Target, a holo-ACP synthase from an unclassified Spiroplasma (possibly one domain of it): MNITNSKKMAVGVDIVENKRVKLRDRFIKRILSNNELNIFLMLLTKKRKIEFLAGRWACKEAIYKVVSKNFEFANIDIGYDENGTPIVQTKGLEAISVSISHEKKYTIAIAIL

Starting design, an antibody Fv with each chain numbered sequentially: VH: QVQLVQSGAEVKKPGASVKVSCKASGYNVSGMDIHWVRQAPGQGLEYMGWIRFISGITNYAQKFQGRVTMTRDTSISTVYMEVRRLRSDDTAVYYCATARSDSLVWGQGTLVTVSS VL: DIVMTQSPSSLSASVGDRVTITCRASQNIDDYLHWYQHEPGKAPKLLIYAADSLGGGVTSRFSGSGSGTDFTLTISTLQPEDFATYYCLQVYDDTVTFGGGTKVDIK

Folding the sequences together gives this model.
Amino acid sequence: MNITNSKKMAVGVDIVENKRVKLRDRFIKRILSNNELNIFLMLLTKKRKIEFLAGRWACKEAIYKVVSKNFEFANIDIGYDENGTPIVQTKGLEAISVSISHEKKYTIAIAIL
Amino acid sequence: QVQLVQSGAEVKKPGASVKVSCKASGYNVSGMDIHWVRQAPGQGLEYMGWIRFISGITNYAQKFQGRVTMTRDTSISTVYMEVRRLRSDDTAVYYCATARSDSLVWGQGTLVTVSS
Amino acid sequence: DIVMTQSPSSLSASVGDRVTITCRASQNIDDYLHWYQHEPGKAPKLLIYAADSLGGGVTSRFSGSGSGTDFTLTISTLQPEDFATYYCLQVYDDTVTFGGGTKVDIK
């Protein structure tokens, strides 16, 4: 008997402890796309920079869990829609839906395909 | 090149409100945080808060909580900063600014004069 | 909000003098402190970022030191173009704060 679910979605979730996010150039460039790096360079404060980088890191880890092939995180471009909601802009991955949430110590992201 | 162009000088009476605009241009305007800083005559620089352009999320310095409102209009790449219940000690030049690497790009400033 | 206490508020100095300006933060801000030079009628100019890193195009007569709560800006040999007001600025928290400023006047 086949018990296949015709509406089953792939789901990835990841949590990042904010204090583990380091603002080192090599790490930043491994995580952020060129477009995201341009946004990052327009952020003034440590707290804002950590929030952004933690969000992108958690989000790309979540994406990795729903995609069947390896990728470099810097090649994934996460932008914003007109409401400021994160969207995947990488060609071929636009169908992935993402959400990012921040608390004082932690950042969580989810990806759904 | 990132540029910030502000609205012109204003003269207001105590108790009134003022709304200063800051139009952004250049690469990737939607990713900007816009910061507001003022300088009263003969005084130092005073930070007021920031608005995240794309989402409209704001953060106000404690001194200005309840009196300042920042909004944006994404269709014309413009941020607004409003100070309500103006007092004579709100007389200052008001600047918008945005970060570029570790430096700031400043608007030209807007003089707001509050007098009877 | 993090309070930045800057001293002195003003000083008089001659060309060639060594000038030292200090800032103290009300809490640990690691190295998230910048120093700005401000001349009337101009935009503030970044001198030092991250406590001790020289800004682009800034002369090496300027240096910064410190971390945590206590920070120092040093001008090794004061030049005529250095007569300005200097500000420290903490960028650790979402609410940025300036020091009160130090006006450096010609003696």
């Amino acid at each position: 008997m086949n018990i296949t679910n015709s509406k089953k979605m792939a789901v990835g979730v990841d949590i990042v402890e904010n204090k583990r996010v380091k603002l080192r150039d090599r790490f930043i460039k491994r995580i952020l796309s060129n477009n995201e790096l341009n946004i990052f360079l327009m952020l003034l404060t440590k707290k804002r920079k950590i929030e952004f980088l933690a969000g992108r890191w958690a989000c790309k880890e979540a994406i990795y869990k729903v995609v069947s092939k390896n990728f470099e995180f810097a090649n994934i471009d996460i932008g914003y829609d007109e409401n400021g909601t994160p969207i995947v802009q990488t060609k071929g991955l636009e169908a992935i839906s993402v959400s990012i949430s921040h608390e004082k110590k932690y950042t969580i992201a989810i990806a759904i395909l | 090149q990132v540029q910030l162009v502000q609205s012109g000088a204003e003269v207001k009476k105590p108790g009134a409100s003022v709304k200063v605009s800051c139009k952004a241009s250049g690469y990737n305007v939607s990713g900007m945080d816009i910061h507001w800083v003022r300088q009263a005559p003969g005084q130092g620089l005073e930070y007021m808060g920031w608005i995240r352009f794309i989402s409209g999320i704001t953060n106000y310095a404690q001194k200005f909580q309840g009196r300042v409102t920042m909004t944006r209009d994404t269709s014309i790449s413009t941020v607004y900063m409003e100070v309500r219940r103006l007092r004579s000690d709100d007389t200052a030049v008001y600047y918008c600014a945005t970060a570029r690497s570790d430096s700031l790009v400043w608007g030209q400033g807007t003089l707001v004069t509050v007098s009877s | 909000d993090i309070v930045m206490t800057q001293s002195p508020s003003s000083l008089s100095a001659s060309v060639g003098d060594r000038v030292t300006i200090t800032c103290r933060a009300s809490q640990n801000i690691d190295d998230y402190l910048h120093w700005y030079q401000h001349e009337p009628g101009k935009a503030p100019k970044l001198l030092i970022y991250a406590a001790d890193s020289l800004g682009g195009g800034v002369t090496s007569r300027f240096s910064g030191s410190g971390s945590g709560t206590d920070f120092t800006l040093t001008i090794s040999t004061l030049q005529p173009e250095d007569f300005a007001t200097y500000y420290c600025l903490q960028v650790y928290d979402d609410t940025v704060t300036f020091g009160g400023g130090t006006k450096v006047d010609i003696k």

The site ran from a target helix bearing N38, I39, L41 and M42, through a loop at L43 to T45, into a basic helix beginning K46, K47, R48. Target L23 and the stretch from Y80 to G84 flanked it. The heavy chain covered the first helix and R48, the light chain faced K46 and K47, and both met at L44. All structures and binding outcomes here were predicted by computer, not measured.

Trial 1 made heavy-chain A99G, in CDR-H3, where the alanine had rested against target M42 and L44. Predicted affinity for the target worsened. Glycine only grazed M42, and heavy-chain Y27 lost its contacts with target N35 and N38. Removing the methyl group probably left a gap beside L44 and loosened the loop.

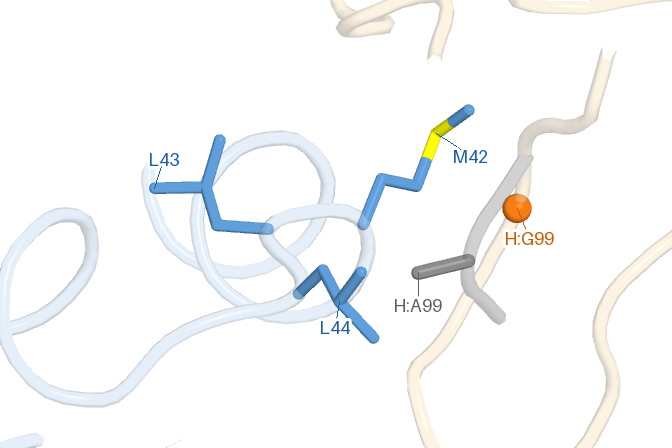
Heavy-chain A99G beside target M42, L43 and L44, with the old side chain gray, the new one orange and target residues blue. Only one of the repeated predictions is pictured each time, with dashes for its possible hydrogen bonds; a bond that most other predictions lack is treated as absent in the text.

Trial 2 combined heavy-chain Y27K/A99P. Y27, in CDR-H1, had hydrogen-bonded to target N35 and lain against N38, while A99 touched M42 and L44. Were the binder to take on both, the predicted result would be weaker binding. Lysine found no lasting partner, although proline kept alanine's contacts and added L43. Either the lost aromatic ring or proline's backbone constraint could have been responsible.

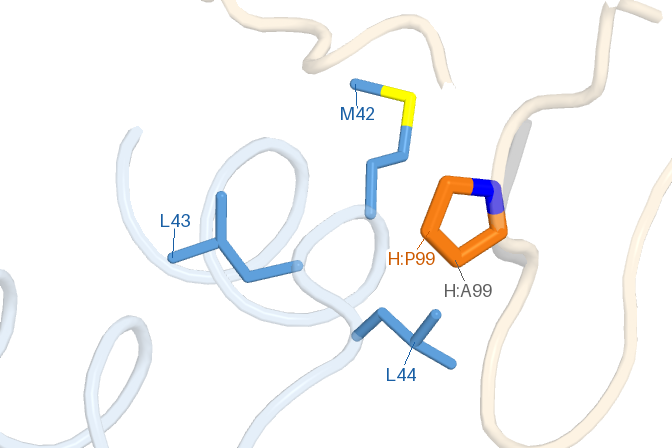
Heavy-chain A99P with target M42, L43 and L44.

Trial 3 made heavy-chain G31N, at a CDR-H1 glycine that had scarcely reached target I39 and M42. One would expect this variant to bind more tightly than the starting design, and it was carried forward. Asparagine settled against both residues, suggesting that a side chain here filled unused space along the helix. Heavy-chain W50 also gained contact with target R48, while Y27 gave up its hydrogen bond to N35.

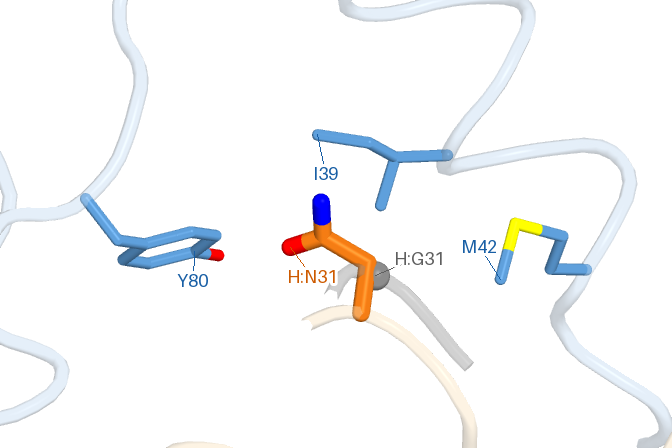
Heavy-chain G31N with target I39, M42 and Y80.

Trial 4 tried heavy-chain A99G on the new background, where the alanine touched target L44. After this mutation, the modelled binder held on far more loosely than the best design so far. Glycine lost L44, and the backbone hydrogen bond from heavy-chain S101 to target L41 disappeared, as did a bond Y27 had formed with N38. The disturbance apparently spread well beyond the missing methyl group.

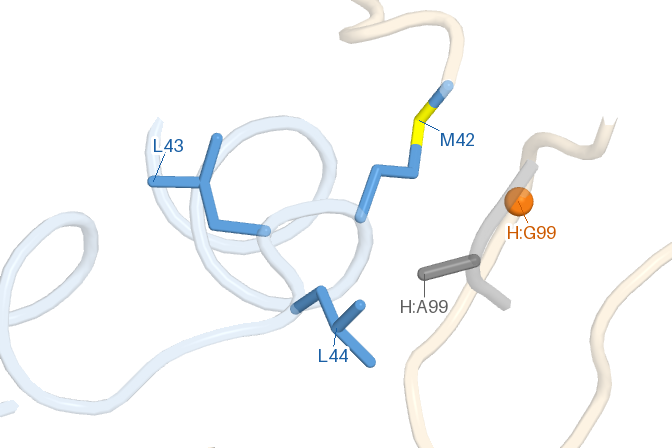
Heavy-chain A99G with target M42, L43 and L44.

Trial 5 made heavy-chain A99S, again replacing the methyl group against target L44. Predicted affinity was maintained, and the mutation was not kept. Serine preserved the L44 contact, so a small side chain seemed sufficient even when polar.

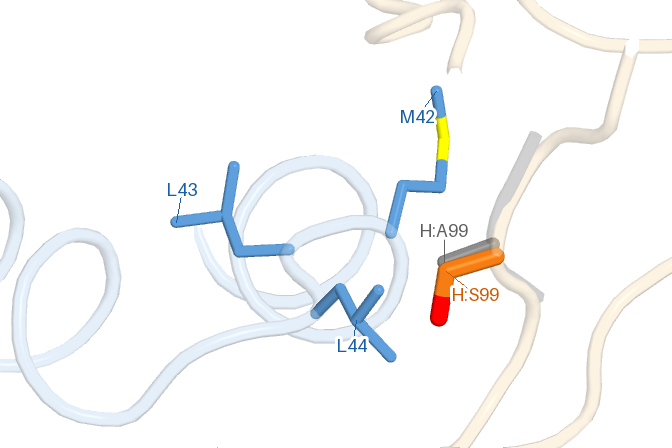
Heavy-chain A99S with target M42, L43 and L44.

Trial 6 paired heavy-chain M32Q with light-chain S53K. M32 had lain against target M42, whereas S53, in CDR-L2, had no stable contact. Adopting the pair would be predicted to weaken binding. Glutamine still touched M42 and lysine remained unengaged, but heavy-chain Y27 lost its bond to target N38 and heavy-chain N28 left M42. A polar amide may have suited methionine poorly, or added positive charge may have suited this basic site poorly; the trial could not separate them.

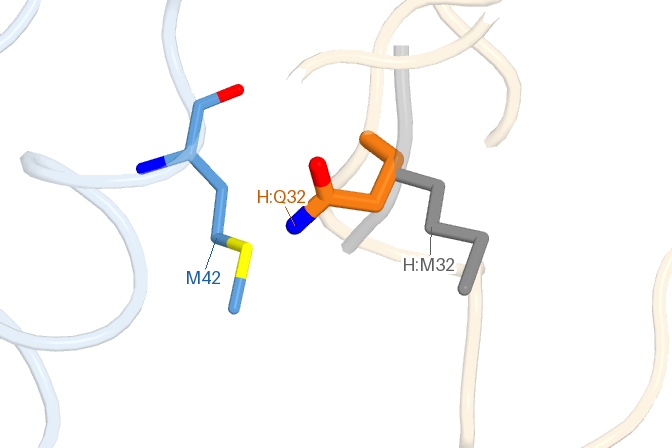
Heavy-chain M32Q with target M42.

Trial 7 joined heavy-chain N31V to light-chain Y32W. N31 had touched target I39 and M42, and Y32, in CDR-L1, had touched L23 and K46. One would expect this variant to bind about as tightly as the best design so far, which stayed in place. Both replacements kept those contacts, with valine also reaching target Y80 and tryptophan K49. The loss of heavy-chain D102's salt bridge to K49 and of Y27's bond to N38 may have offset the broader coverage.

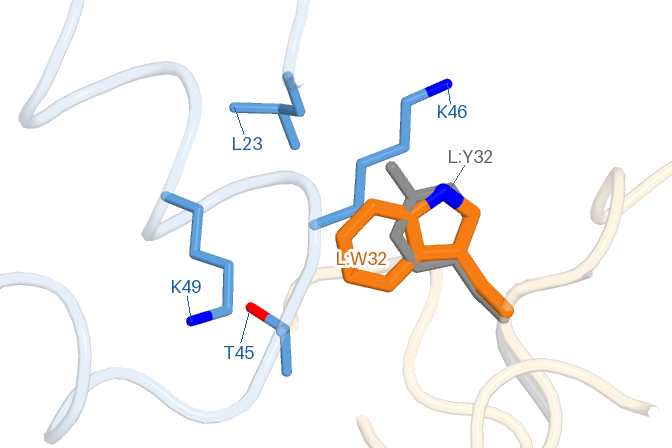
Light-chain Y32W with target L23, T45, K46 and K49.

Trial 8 made heavy-chain A99W, putting a large ring where alanine had met target L44. After it, the binder was predicted to grip more loosely than the best design so far. Tryptophan reached M42, L43 and L44, but heavy-chain L104 lost L44, and the bonds from heavy-chain D102 and Y27 to the target broke. The ring probably crowded out its neighbours.

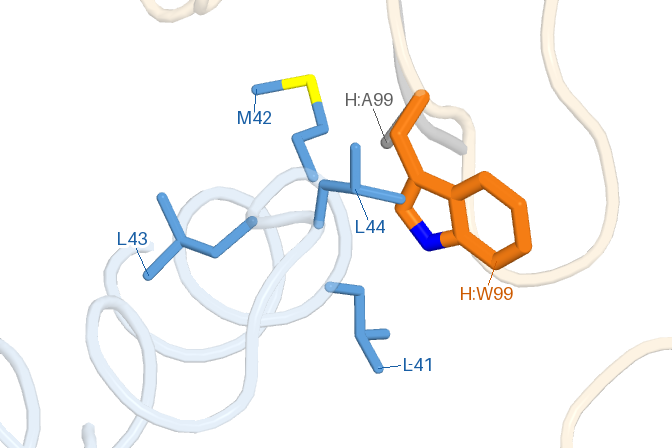
Heavy-chain A99W with target L41, M42, L43 and L44.

Trial 9 combined heavy-chain Y27R/R100S. Y27 had hydrogen-bonded to target N38, and R100, in CDR-H3, had leaned on M42. Predicted affinity worsened. The new arginine made no lasting contact and serine merely brushed L41. Both positions thus lost their hold on the helix, and either could account for the decline.

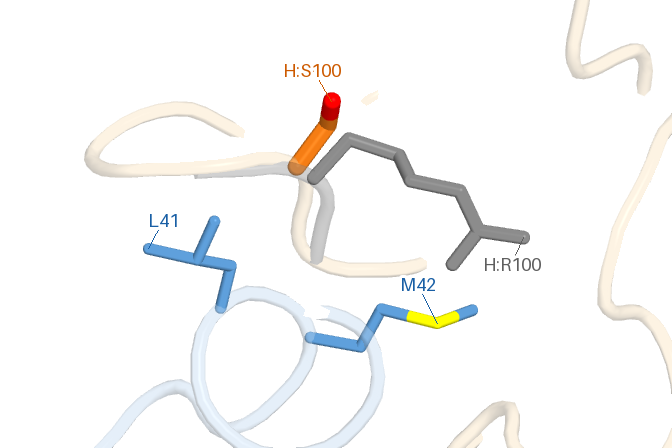
Heavy-chain R100S with target L41 and M42.

Trial 10 paired heavy-chain D33E with light-chain D30E. These CDR1 aspartates had formed salt bridges with target R48 and K46, respectively. Were the binder to take on both, the predicted result would be improved binding, and the pair was carried forward. Both bridges survived, and heavy-chain E33 also lay against target L43, though heavy-chain D102 lost its bridge to K49. The extra methylene groups may have given better reach and some nonpolar contact, but neither mutation was tested alone.

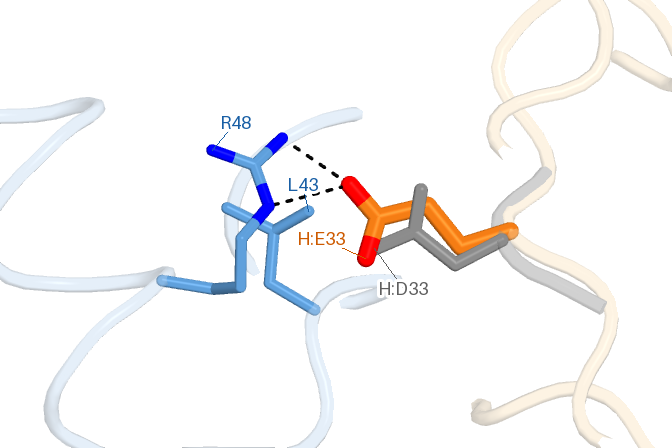
Heavy-chain D33E with target L43 and R48.

Trial 11 made heavy-chain S55N, at a CDR-H2 serine that had just skimmed target N83 and G84. One would expect binding about as tight as in the best design so far, and the mutation was not retained. Asparagine was equally peripheral, which probably explained its small effect. Heavy-chain D102 regained target K49, while heavy-chain M32 lost M42.

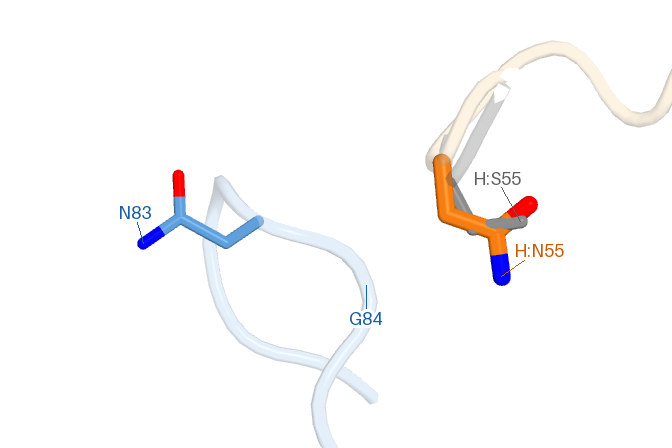
Heavy-chain S55N with target N83 and G84.

Trial 12 combined heavy-chain S55N with light-chain V96A. The serine had skimmed target N83 and G84, and the valine, in CDR-L3, had pressed on L44. After both mutations, the modelled hold was about as tight as before, and neither was kept. Asparagine stayed marginal, alanine hardly reached L44, and heavy-chain L104 also lost L44. A new backbone hydrogen bond between light-chain D93 and target T45 may have compensated.

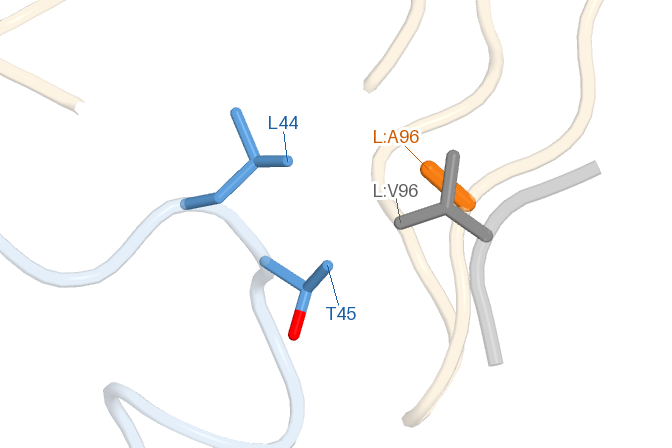
Light-chain V96A with target L44 and T45.

Trial 13 returned to heavy-chain A99G, now with both glutamates present and the alanine still against target L44. Predicted affinity worsened greatly. Glycine again lost L44, while heavy-chain Y27 came away from target N38 and heavy-chain N28 from M42. As on the earlier backgrounds, this small side chain seemed to help seat CDR-H1 against the helix.

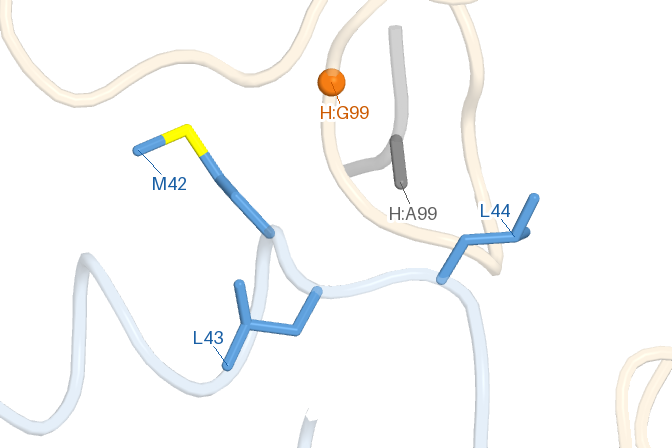
Heavy-chain A99G with target M42, L43 and L44.

Trial 14 made heavy-chain M32L/R52Q. M32 had touched target M42. R52, in CDR-H2, had lain against and hydrogen-bonded to Y80, while sitting close to the like-charged R48. Taking on both would be predicted to weaken binding. Leucine kept M42, but glutamine barely reached R48 or Y80, and heavy-chain Y27 and N28 lost their helix contacts. Any relief of charge repulsion apparently fell short of these losses, which could not be assigned to either mutation.

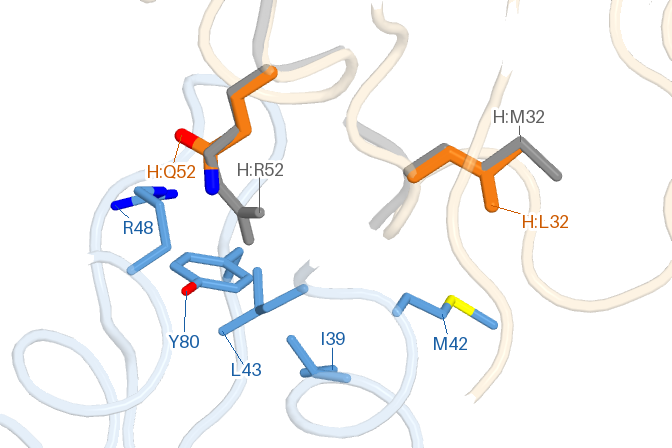
Heavy-chain M32L/R52Q with target I39, M42, L43, R48 and Y80.

Trial 15 combined heavy-chain R52Q/S55N, replacing the arginine on target Y80 and the serine near N83 and G84. One would expect this variant to bind more weakly than the best design so far. Glutamine hydrogen-bonded to target R48 and asparagine settled on G84, but the Y80 contacts went, along with heavy-chain M32's contact with M42. Since S55N alone had changed little, suspicion fell on R52Q in this combination.

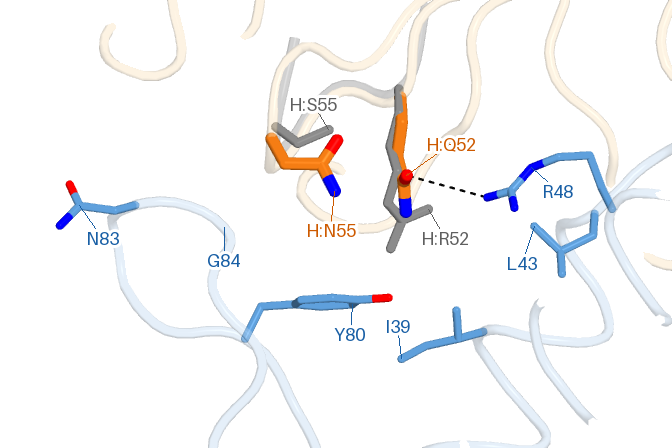
Heavy-chain R52Q/S55N with target I39, L43, R48, Y80, N83 and G84.

Trial 16 made heavy-chain I57G, at a CDR-H2 residue with no stable target contact. After it, the binder was predicted to hold on about as tightly as the best design so far, which was retained. Glycine made no contact either, consistent with a position outside the interface.

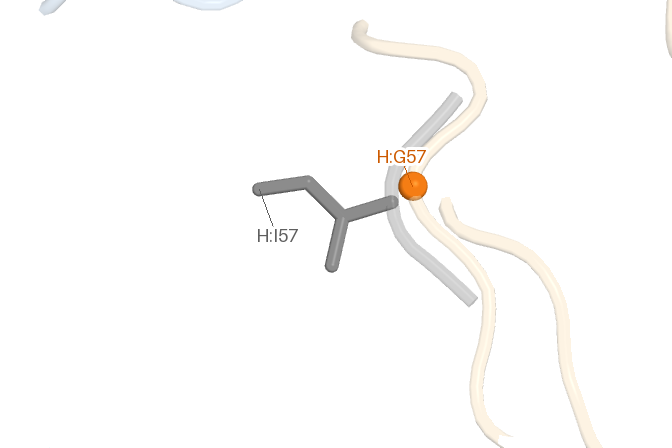
Heavy-chain I57G, with no target residue near enough to be drawn.

Trial 17 paired heavy-chain R52Q with light-chain V96A, altering the residues against target Y80 and L44, respectively. Predicted affinity was maintained, and the pair was not kept. Both new side chains barely reached the target, while the backbone bond between light-chain D93 and target T45 reappeared. That bond may have compensated, but the contacts did not fully explain why R52Q was tolerated here. The arginine's value seemed to depend on context.

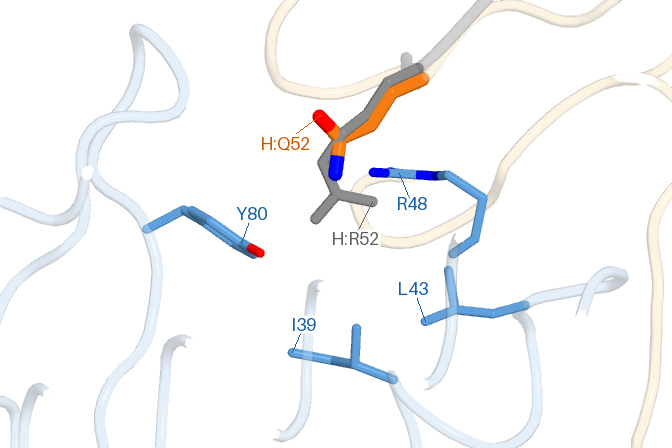
Heavy-chain R52Q with target I39, L43, R48 and Y80.

The best design overall came from trial 10, carrying heavy-chain G31N/D33E and light-chain D30E. It had a confidently modelled interface and was predicted to bind better than the start.

Final design: VH: QVQLVQSGAEVKKPGASVKVSCKASGYNVSNMEIHWVRQAPGQGLEYMGWIRFISGITNYAQKFQGRVTMTRDTSISTVYMEVRRLRSDDTAVYYCATARSDSLVWGQGTLVTVSS VL: DIVMTQSPSSLSASVGDRVTITCRASQNIEDYLHWYQHEPGKAPKLLIYAADSLGGGVTSRFSGSGSGTDFTLTISTLQPEDFATYYCLQVYDDTVTFGGGTKVDIK

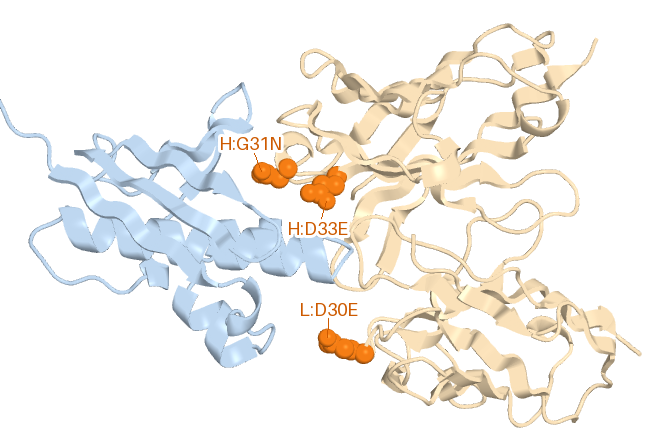
The whole final complex, with the target pale blue, the binder pale orange and side chains that differ from the start as orange spheres.

The predictions favored a close fit around target L44, which was enclosed by heavy-chain H35, A99 and L104 and light-chain V91 and V96. Heavy-chain position 99 needed a small side chain: alanine or serine served, whereas glycine and tryptophan did not, and proline appeared only in a pair predicted to bind more weakly. Along the target helix from N38 to M42, the predictions favored a side chain at heavy-chain 31, asparagine or possibly valine. They also supported keeping heavy-chain Y27, M32 and R100, although these were only changed alongside other residues.

The basic patch was best met by glutamates at heavy-chain 33 and light-chain 30, facing target R48 and K46, with light-chain D94 on K47. Backbone hydrogen bonds from heavy-chain S101 and light-chain V91 and Y92 completed the interface. Heavy-chain R52 on target Y80 was the safer choice despite the nearby positive charge, and the changes tried at heavy-chain 55 and 57 offered little. Above all, the predictions argued against emptying or overfilling the space beside L44 and against combinations that pulled CDR-H1 off the helix.